Side-chain substitutions in a minibinder against a bacterial isochorismatase

Target, a bacterial isochorismatase (possibly one domain of it): MPAISLKASDCTLLVIDMQARLLPAIHDGEAVLAATLKLARAARLLDIPVVGTEQQPGKLGATVPELAGALQAVLAKTHFSAAREPGFEAWLPPGRRTVLVAGVEAHVCVLQTLLDLRQRGWQVALVSDAVGSRRPSDHHAASRRARAGGADIVSAEMAIFEWMETCEHPRFREVLRLVK

Starting binder, 74 residues: ESVEVETASGKQFRYRNLLTDNGEFYLRWLLKMLKFLIKDAKENPGDESAKLSVKKFKKFIIKYIKRLLKKLKQ

A model of the two together, with the target as the first chain:
Amino acid sequence: MPAISLKASDCTLLVIDMQARLLPAIHDGEAVLAATLKLARAARLLDIPVVGTEQQPGKLGATVPELAGALQAVLAKTHFSAAREPGFEAWLPPGRRTVLVAGVEAHVCVLQTLLDLRQRGWQVALVSDAVGSRRPSDHHAASRRARAGGADIVSAEMAIFEWMETCEHPRFREVLRLVK
Amino acid sequence: ESVEVETASGKQFRYRNLLTDNGEFYLRWLLKMLKFLIKDAKENPGDESAKLSVKKFKKFIIKYIKRLLKKLKQ
């Protein structure tokens, strides 16, 4: 079964736990943040909903300021899988069946959320350059498990260009400036 | 331009009133969440936080509707 291109009208971007007290420990965390920010800003320019989660924000802090402005809704959670929180599906935007997952840690909250979403019938894409872990080996293992679980593995740039479809998109130049 | 609400079990949700070209979509999204909050409050009739969350979210939605109507008149 060939992969189907990401359609802007069917996608939600889910940014997991990009919190001030977690991000400093992430391998290549600055690059992960840059890719996530690029993706979130492009999503908002293209009217794609962007939501975030925060693991115990009273202890781990809020979503980093760079990303906070792009998040339309935030769920505070204590489960590693966001999908296990009561109200998670009610909190998500209606009428969209594809979730792109970014954030940290790739092998904990990201992976567990992704696998739960897949098990519930969602189409899911892991944005591989917009996820991270303390150790690269955990990032790699998470990506392999996500793929085996039926998720697509994409880069932020792959997703952004699939959303635009054509270089004649009205927002093409604005979005291209984010990618470069 | 934000609202923070919580369920009877203490789960917290925040929404930001961001400008978007697709205001009808965002309204449907907020109404979906309101339906959940109302159900949570009905299932926990003694919980004041759940009741307050419904009230706060309704006010947030009304504020958003007023912004949409103002934009349409322009």
């Amino acid at each position: 079964m060939p992969a189907i291109s990401l359609k802007a009208s069917d996608c939600t971007l889910l940014v997991i736990d990009m919190q001030a007290r977690l991000l400093p420990a992430i391998h290549d965390g600055e690059a992960v943040l840059a890719a996530t920010l690029k993706l979130a800003r492009a999503a908002r320019l293209l009217d794609i909903p962007v939501v975030g989660t925060e693991q115990q924000p009273g202890k781990l802090g809020a979503t980093v300021p760079e990303l906070a402005g792009a998040l339309q809704a935030v769920l505070a959670k204590t489960h590693f899988s966001a999908a296990r929180e009561p109200g998670f599906e009610a909190w998500l935007p209606p009428g969209r069946r594809t979730v792109l997952v970014a954030g940290v840690e790739a092998h904990v909250c990201v992976l567990q959320t992704l696998l739960d979403l897949r098990q519930r019938g969602w189409q899911v894409a892991l944005v591989s350059d917009a996820v991270g872990s303390r150790r690269p080996s955990d990032h790699h293992a998470a990506s392999r498990r996500a793929r085996a679980g039926g998720a697509d593995i994409v880069s932020a740039e792959m997703a952004i260009f699939e959303w635009m479809e054509t270089c004649e998109h009205p927002r093409f130049r604005e979005v291209l400036r984010l990618v470069k | 331009e934000s609202v923070e609400v919580e369920t009877a079990s203490g789960k917290q949700f925040r929404y930001r009133n961001l400008l978007t070209d697709n205001g009808e979509f965002y309204l449907r999204w907020l109404l979906k969440m309101l339906k959940f909050l109302i159900k949570d409050a009905k299932e926990n009739p003694g919980d004041e936080s759940a009741k307050l969350s419904v009230k706060k979210f309704k006010k947030f939605i009304i504020k958003y509707i007023k912004r949409l109507l103002k934009k349409l008149k322009q």

The modelled site centers on the target's strand from Ala73 to Ala76 and the neighboring surface from Glu85 to Pro94. The binder's second strand pairs with that strand, the following loop passes target Gln72, and the first helix lies across target Ala90, Trp91 and nearby prolines. All structures and outcomes here come from computer prediction, and none is a laboratory measurement. Each round makes its substitutions in the current lead, the best binder so far, and is judged against it.

Round 1 tries F36E, and the modelled interface deteriorates sharply. Phe36, in the binder's first helix, rests on target Gly87 and Ala90. Glutamate keeps only the Ala90 contact, while binder Met33 loses its packing on target Ala90 and Trp91, and binder Lys11 its hydrogen bond to target Thr78. Glycine and alanine offer a ring a shallow surface to cover but nothing to offset a negative charge, which probably explains the loss. The starting design remains the lead.

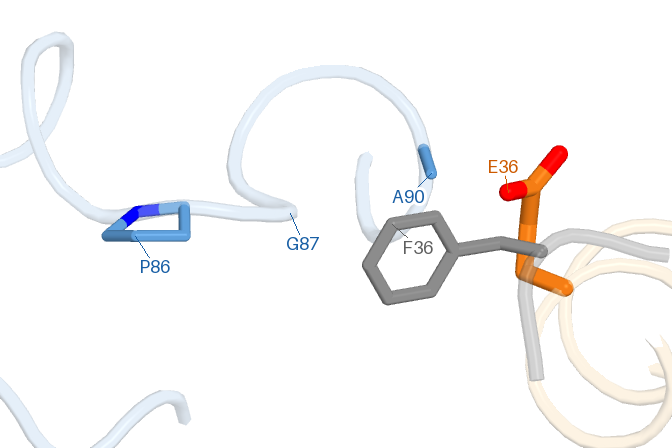
F36E beside target Pro86, Gly87 and Ala90, with the old side chain gray, the new one orange and target residues blue. The close-ups each come from a single predicted structure, whose polar contacts are dashed; some don't hold up in repeat predictions, and the text doesn't count them.

With D21S in round 2, predicted affinity holds steady. In the binder's loop, Asp21 forms a salt bridge with target Arg171 but also sits near the like charge of target Asp47. Serine gives up both and hydrogen bonds to Asp47, so the gains and losses may cancel. It is not carried forward.

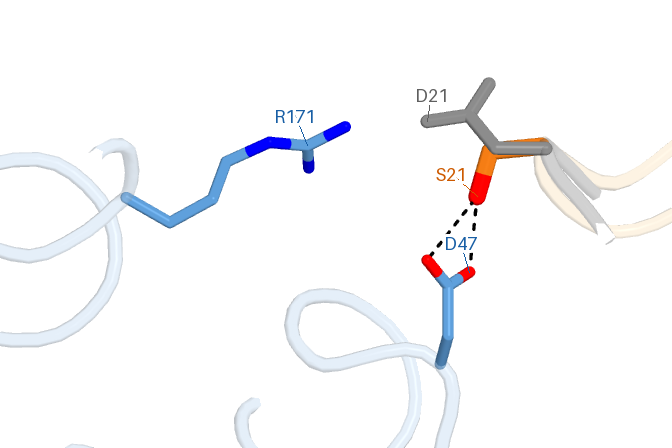
D21S with target Asp47 and Arg171.

Round 3 combines Y15D and F36L, which are predicted to impair binding severely. In the lead, the binder's strand residue Tyr15 lies against target Ala73 and Trp91 and hydrogen bonds to the Trp91 backbone, while Phe36 covers target Gly87 and Ala90. The variant cannot be placed reliably, so its contacts are unknown. Removing both rings and bringing a charge to a nonpolar patch is a plausible cause, but the blame cannot be divided. Both are dropped.

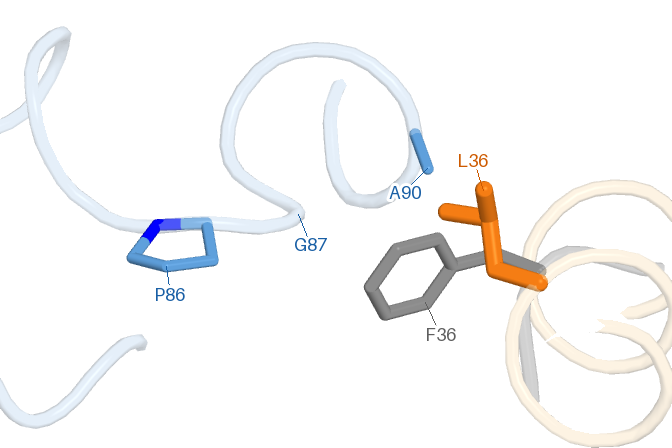
F36L, laid onto the earlier design's pose, near target Pro86, Gly87 and Ala90.

D21N, in round 4, leaves the modelled interface about as good as before. Asparagine touches and hydrogen bonds to target Asp47, with no salt bridge to Arg171, and binder Arg16 loses its hydrogen bond to the target's Ala68 backbone. As with serine, a neutral polar group seems a fair exchange for a charge caught between attraction and repulsion. The lead is unchanged.

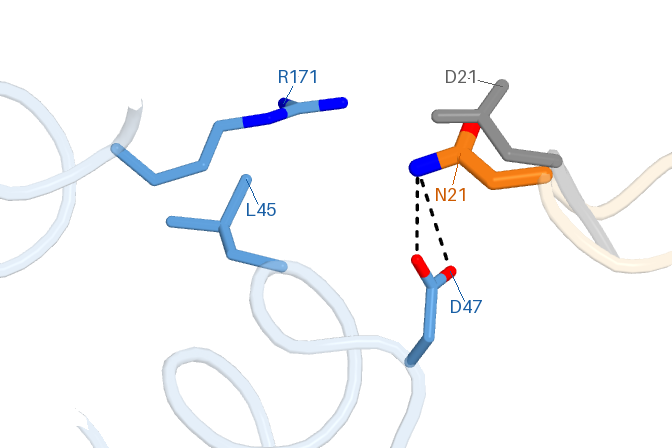
D21N among target Leu45, Asp47 and Arg171.

Round 5 brings L19D, and predicted affinity rises. The binder's loop residue Leu19 only grazes target Arg44, whereas Asp19 hydrogen bonds to it through the backbone. An acid probably suits an exposed position near arginine better than a leucine with little to bury, although the new bond does not itself establish a role for the charge. This variant becomes the current lead.

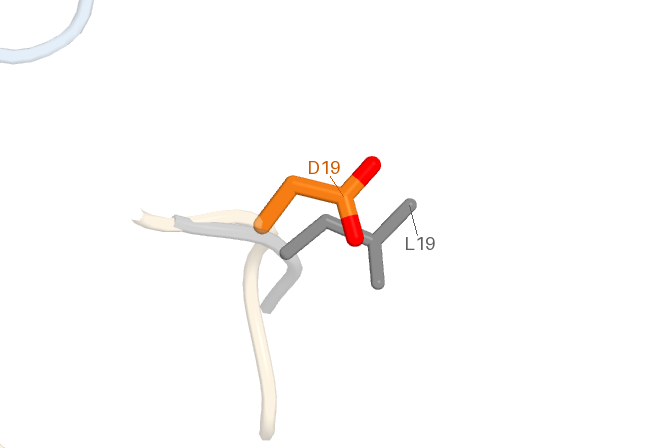
L19D, with no target residue near enough to be drawn.

In round 6, D21H and W29F together make the modelled interface deteriorate. Binder His21 replaces the salt bridge to target Arg171 with hydrogen bonds and packing against Arg171 and Asp47. In the helix, Trp29 spreads over target Pro49, Val51, Gln72, Ala73 and Leu92 through Pro94, and hydrogen bonds to the backbone at Trp91 and Leu92. Phenylalanine, smaller and without the indole NH, loses those bonds along with Pro49 and Gln72. Binder Met33 also comes off target Ala90 and Trp91, though binder Tyr26 gains contact with Gln72. Given the tolerance seen at position 21, W29F is the likelier cause, but it is not tested alone. Neither is kept.

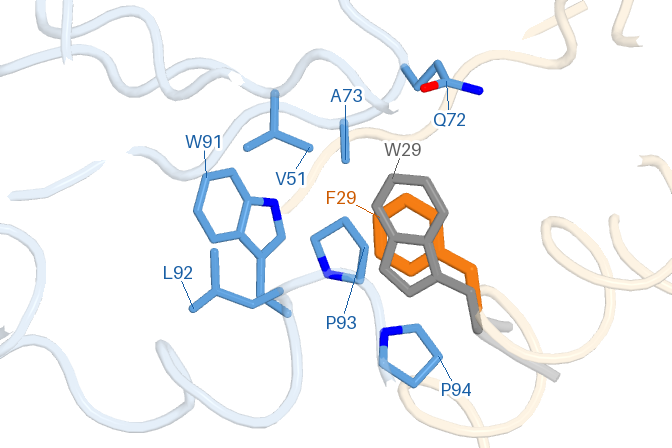
W29F against target Val51, Gln72, Ala73 and Trp91 through Pro94.

Round 7 tests L18D, with little change in predicted affinity. Leu18 in the binder's loop touches target Ala70 and Gln72, while aspartate only brushes Arg44 and Gln72. Binder Arg16 moves its hydrogen bonding from the target's Ala68 backbone to Gly69 and Leu71, and binder Asp19 loses its bond to Arg44. The loop appears able to rearrange at little cost. Leu18 stays.

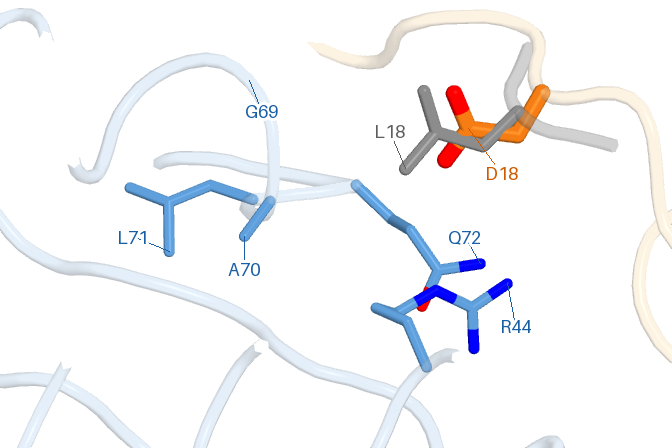
L18D near target Arg44 and Gly69 through Gln72.

R14Y in round 8 is predicted to leave binding much the same. Tyrosine loses binder Arg14's salt bridge to target Glu54 but keeps the packing and backbone pairing with Val74, suggesting that the strand pairing matters more than the charge. Elsewhere, binder Asp19 switches to a salt bridge with target Arg44, binder Tyr26 hydrogen bonds to target Gln72, and binder Thr20 loses a bond to target Asp47. The lead stands.

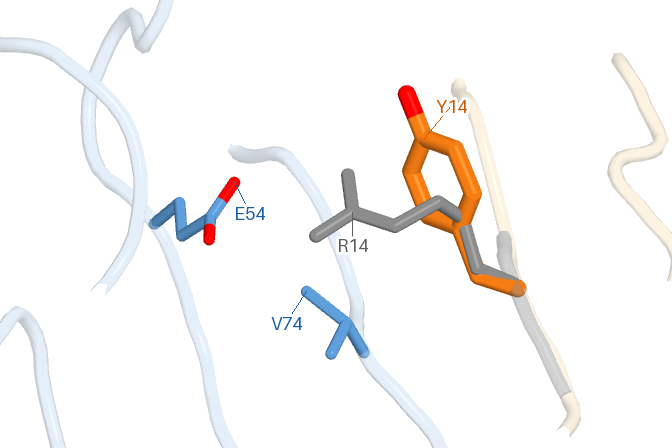
R14Y with target Glu54 and Val74.

Round 9 pairs K11V with R16K, and the modelled interface improves. On the binder's strand, Val11 still touches target Glu85 but gives up lysine's salt bridge to it and hydrogen bond to Thr78. In the loop, Lys16 retains arginine's bonds to the target backbone at Ala68 and Gln72 and adds packing on Leu71 and Gln72. Binder Asn17 now hydrogen bonds to the target's Gly69 and Leu71 backbone, and Asp19 trades its backbone bond for a salt bridge to target Arg44, while Thr20 lets go of target Asp47. Valine's preference for strands and a better seated loop could each contribute. Both substitutions pass into the new lead.

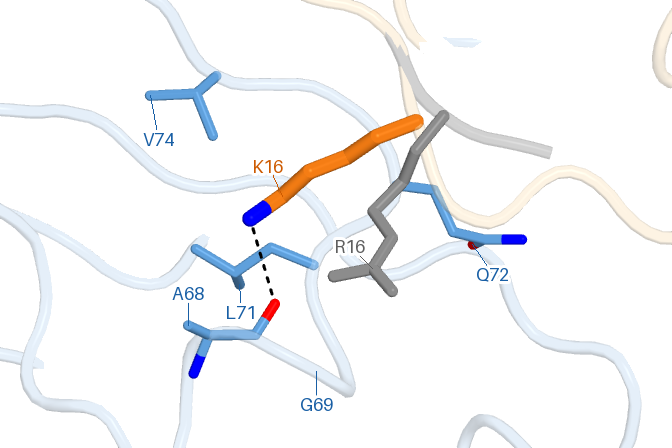
R16K alongside target Ala68, Gly69, Leu71, Gln72 and Val74.

For S9K with Y15F in round 10, predicted affinity is essentially level. The binder's loop position 9 hardly reaches target Pro86 with either side chain. Phe15 keeps the packing on target Ala73 and Trp91 but lacks the hydroxyl that bonds to the Trp91 backbone, so the ring looks like the useful part of this tyrosine. Neither substitution is adopted.

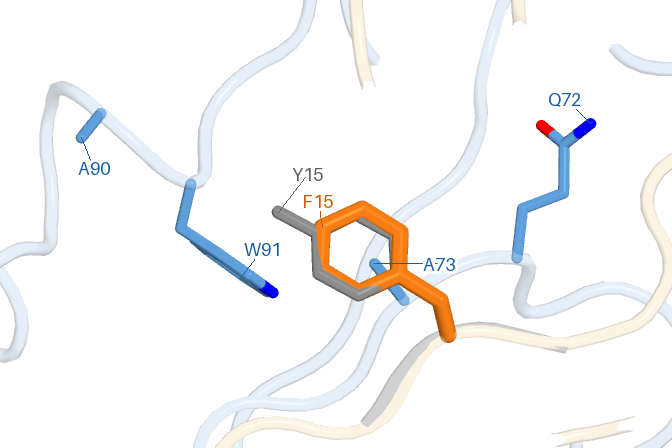
Y15F beside target Gln72, Ala73, Ala90 and Trp91.

Round 11, Q12R plus Y26D, makes no clear difference to the modelled interface. Binder Arg12 preserves the backbone pairing with target Ala76 and adds some packing there. In the helix, Asp26 has no persistent target contact, whereas Tyr26 touches target Gln72 and hydrogen bonds to it and Arg44. Binder Asp19 loses its salt bridge, and Asn17 gains a bond to the target's Ala68 backbone. Either Tyr26 contributes little or the gains mask its loss. The current lead is retained.

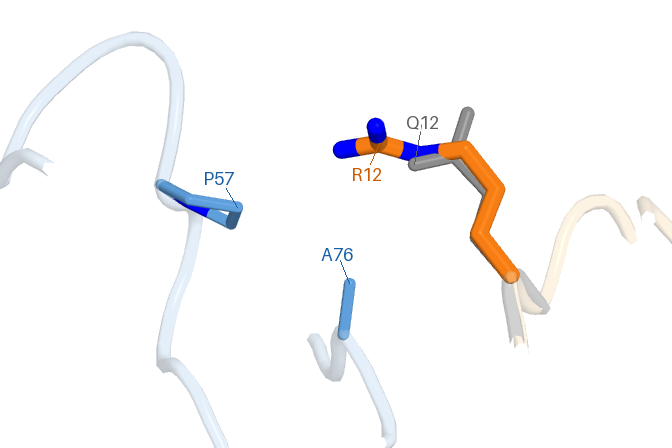
Q12R near target Pro57 and Ala76.

V11I and K16D follow in round 12, and predicted affinity barely moves. Binder Ile11 touches target Glu85 as valine does. Asp16 loses lysine's packing and its bond to target Ala68, keeping only the backbone pairing with Gln72. Binder Asn17 picks up a bond to the Ala68 backbone and contact with Gly69, which may be why even a charge reversal is tolerated. The pair is set aside.

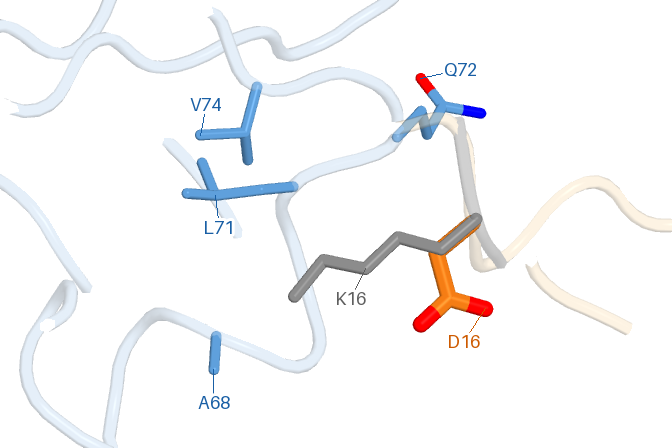
K16D with target Ala68, Leu71, Gln72 and Val74.

In round 13, Q12K and F36Y are predicted neither to improve nor to impair binding. Binder Lys12 keeps the backbone pairing with target Ala76. Tyr36 covers target Gly87 and Ala90 as phenylalanine does and adds a hydrogen bond to the Gly87 backbone. Unlike glutamate, it preserves the ring, which seems to be what this surface favors, and the extra bond brings no evident gain. The lead does not change.

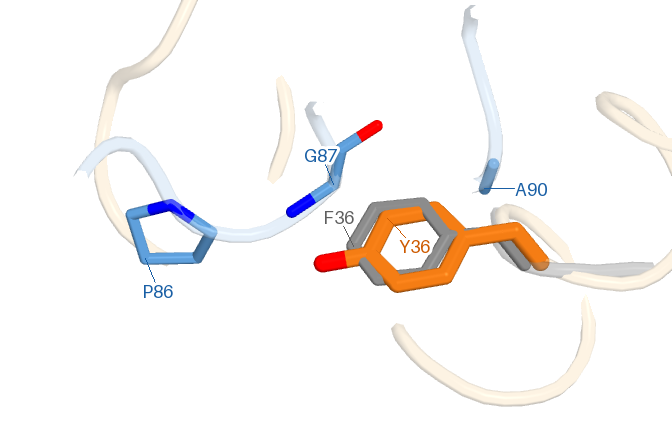
F36Y over target Pro86, Gly87 and Ala90.

Round 14 introduces K16L and F25M, and the modelled interface comes out about even. Binder Leu16 keeps the backbone pairing with target Gln72 and packs along Leu71 through Ala73, while Asn17 again takes over the bond to Ala68. In the binder's helix, Phe25 contacts target Pro49, Pro93 and Pro94, but methionine reaches only Pro49. Some proline coverage may be dispensable, or the leucine may compensate. Neither goes forward.

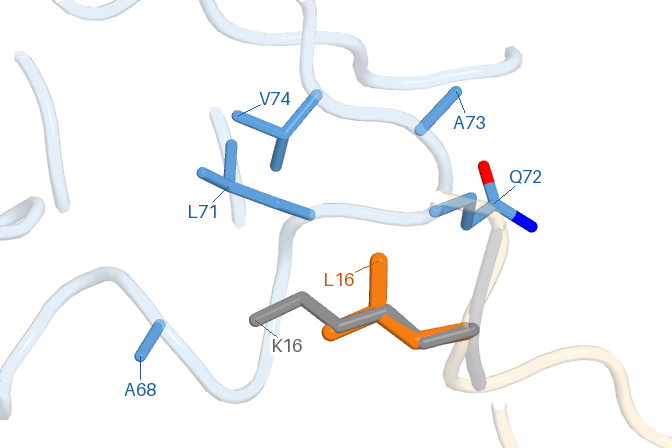
K16L against target Ala68 and Leu71 through Val74.

With R14K and F36Y in round 15, predicted affinity again stays put. Binder Lys14 loses the salt bridge to target Glu54 and the packing on Val74, but its backbone remains paired with Val74. Tyr36 repeats its packing and its bond to target Gly87. Together with R14Y, this suggests the Glu54 salt bridge is optional. The lead carries on as it is.

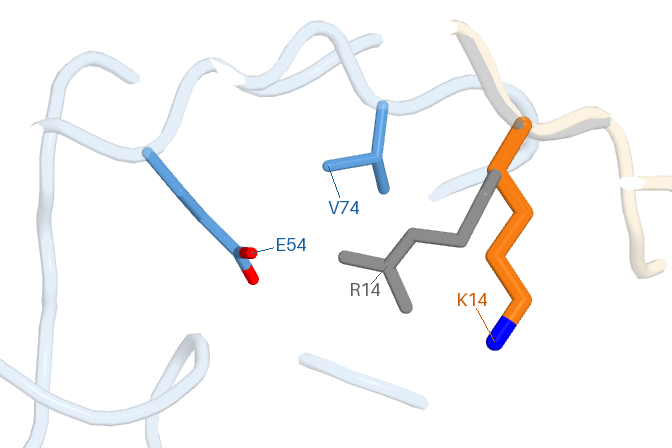
R14K next to target Glu54 and Val74.

Round 16 makes S9P and F13M, with no appreciable effect on predicted binding. Binder Pro9 skims target Thr78 instead of Pro86. On the strand, Met13 meets the same target residues as Phe13, namely Leu75, Gly87 and Trp91, so a flexible hydrophobic chain can apparently stand in for the ring. Binder Thr7 and Ala8 gain contact with target Pro86, while binder Arg14 and Asp19 lose their salt bridges and Tyr15 its hydrogen bond. The variant is not kept.

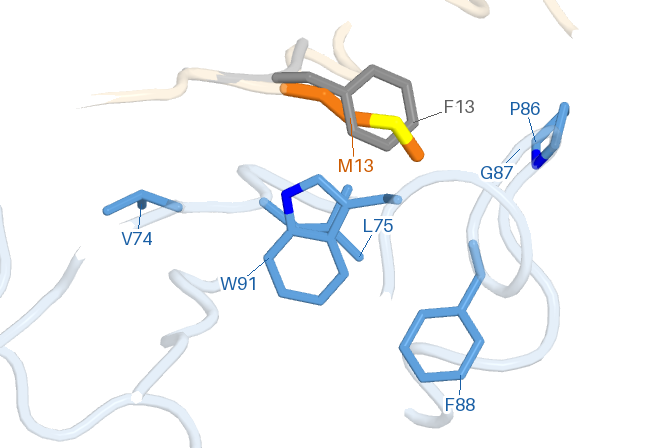
F13M among target Val74, Leu75, Pro86, Gly87, Phe88 and Trp91.

V11I with F13M, in round 17, gives a modelled interface on a par with the lead's. Binder Ile11 now reaches target Leu75 as well as Glu85, and Met13 again preserves the contacts with Leu75, Gly87 and Trp91. Both exchanges retain nonpolar bulk, which probably accounts for the tolerance. Val11 and Phe13 remain.

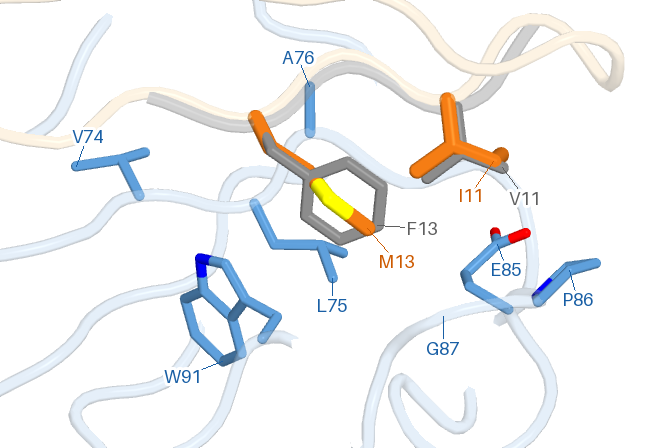
F13M and V11I with target Val74 through Ala76, Glu85 through Gly87, and Trp91.

Round 18 tries L18H with F25L, and predicted affinity falls. Binder His18 keeps the contact with target Gln72 and hydrogen bonds to the Gly69 backbone, but binder Asn17 loses its own bond there and Lys16 loses its packing on target Leu71 and Gln72. Leu25 touches only target Pro94, leaving Pro49 and Pro93. New polar contacts from binder Thr20 and Asp21 come with Asp21 near the like charge of target Asp47. A disturbed loop or the lost Pro49 contact, which methionine retains, could be responsible, and the pairing prevents a choice between them. Both are discarded.

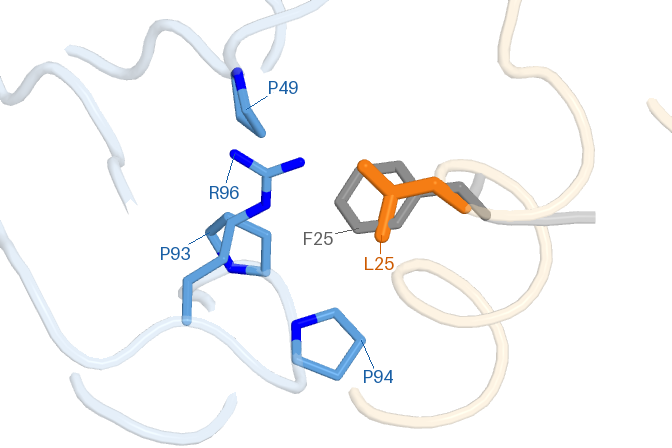
F25L near target Pro49, Pro93, Pro94 and Arg96.

The best design overall is the round 9 lead, carrying K11V, R16K and L19D. Its interface is confidently modelled, and it is predicted to bind better than the starting design.

Final binder: ESVEVETASGVQFRYKNLDTDNGEFYLRWLLKMLKFLIKDAKENPGDESAKLSVKKFKKFIIKYIKRLLKKLKQ

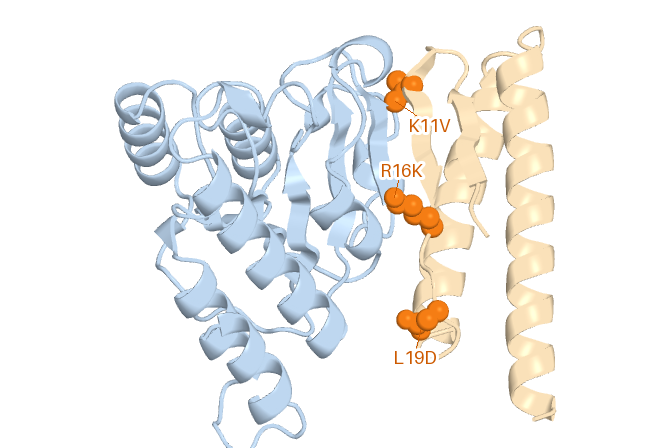
The whole final complex, with the target pale blue, the binder pale orange and the side chains that differ from the start as orange spheres.

For this target, the predictions favor backbone pairing from binder positions 12, 14 and 16 to target Ala76, Val74 and Gln72, with considerable freedom in those side chains. They are more selective around target Trp91. Keep an aromatic ring at binder position 36 over Gly87 and Ala90, and phenylalanine or methionine at 13. A ring at 15 and tryptophan at 29 also look advisable, though that evidence comes from paired substitutions. Phe25 and Met33 supply further nonpolar cover, and Met33 loses its contacts in the weaker F36E and D21H/W29F variants.

Toward the edges, the predictions favor aspartate over leucine at binder position 19, near target Arg44, and valine at 11 together with lysine at 16. Salt bridges to target Glu54, Glu85 and Arg171 appear dispensable, and an extra hydrogen bond does not reliably raise predicted affinity. Avoid an acid at position 36, and be wary of shrinking the aromatic side chains at 15, 25 and 29.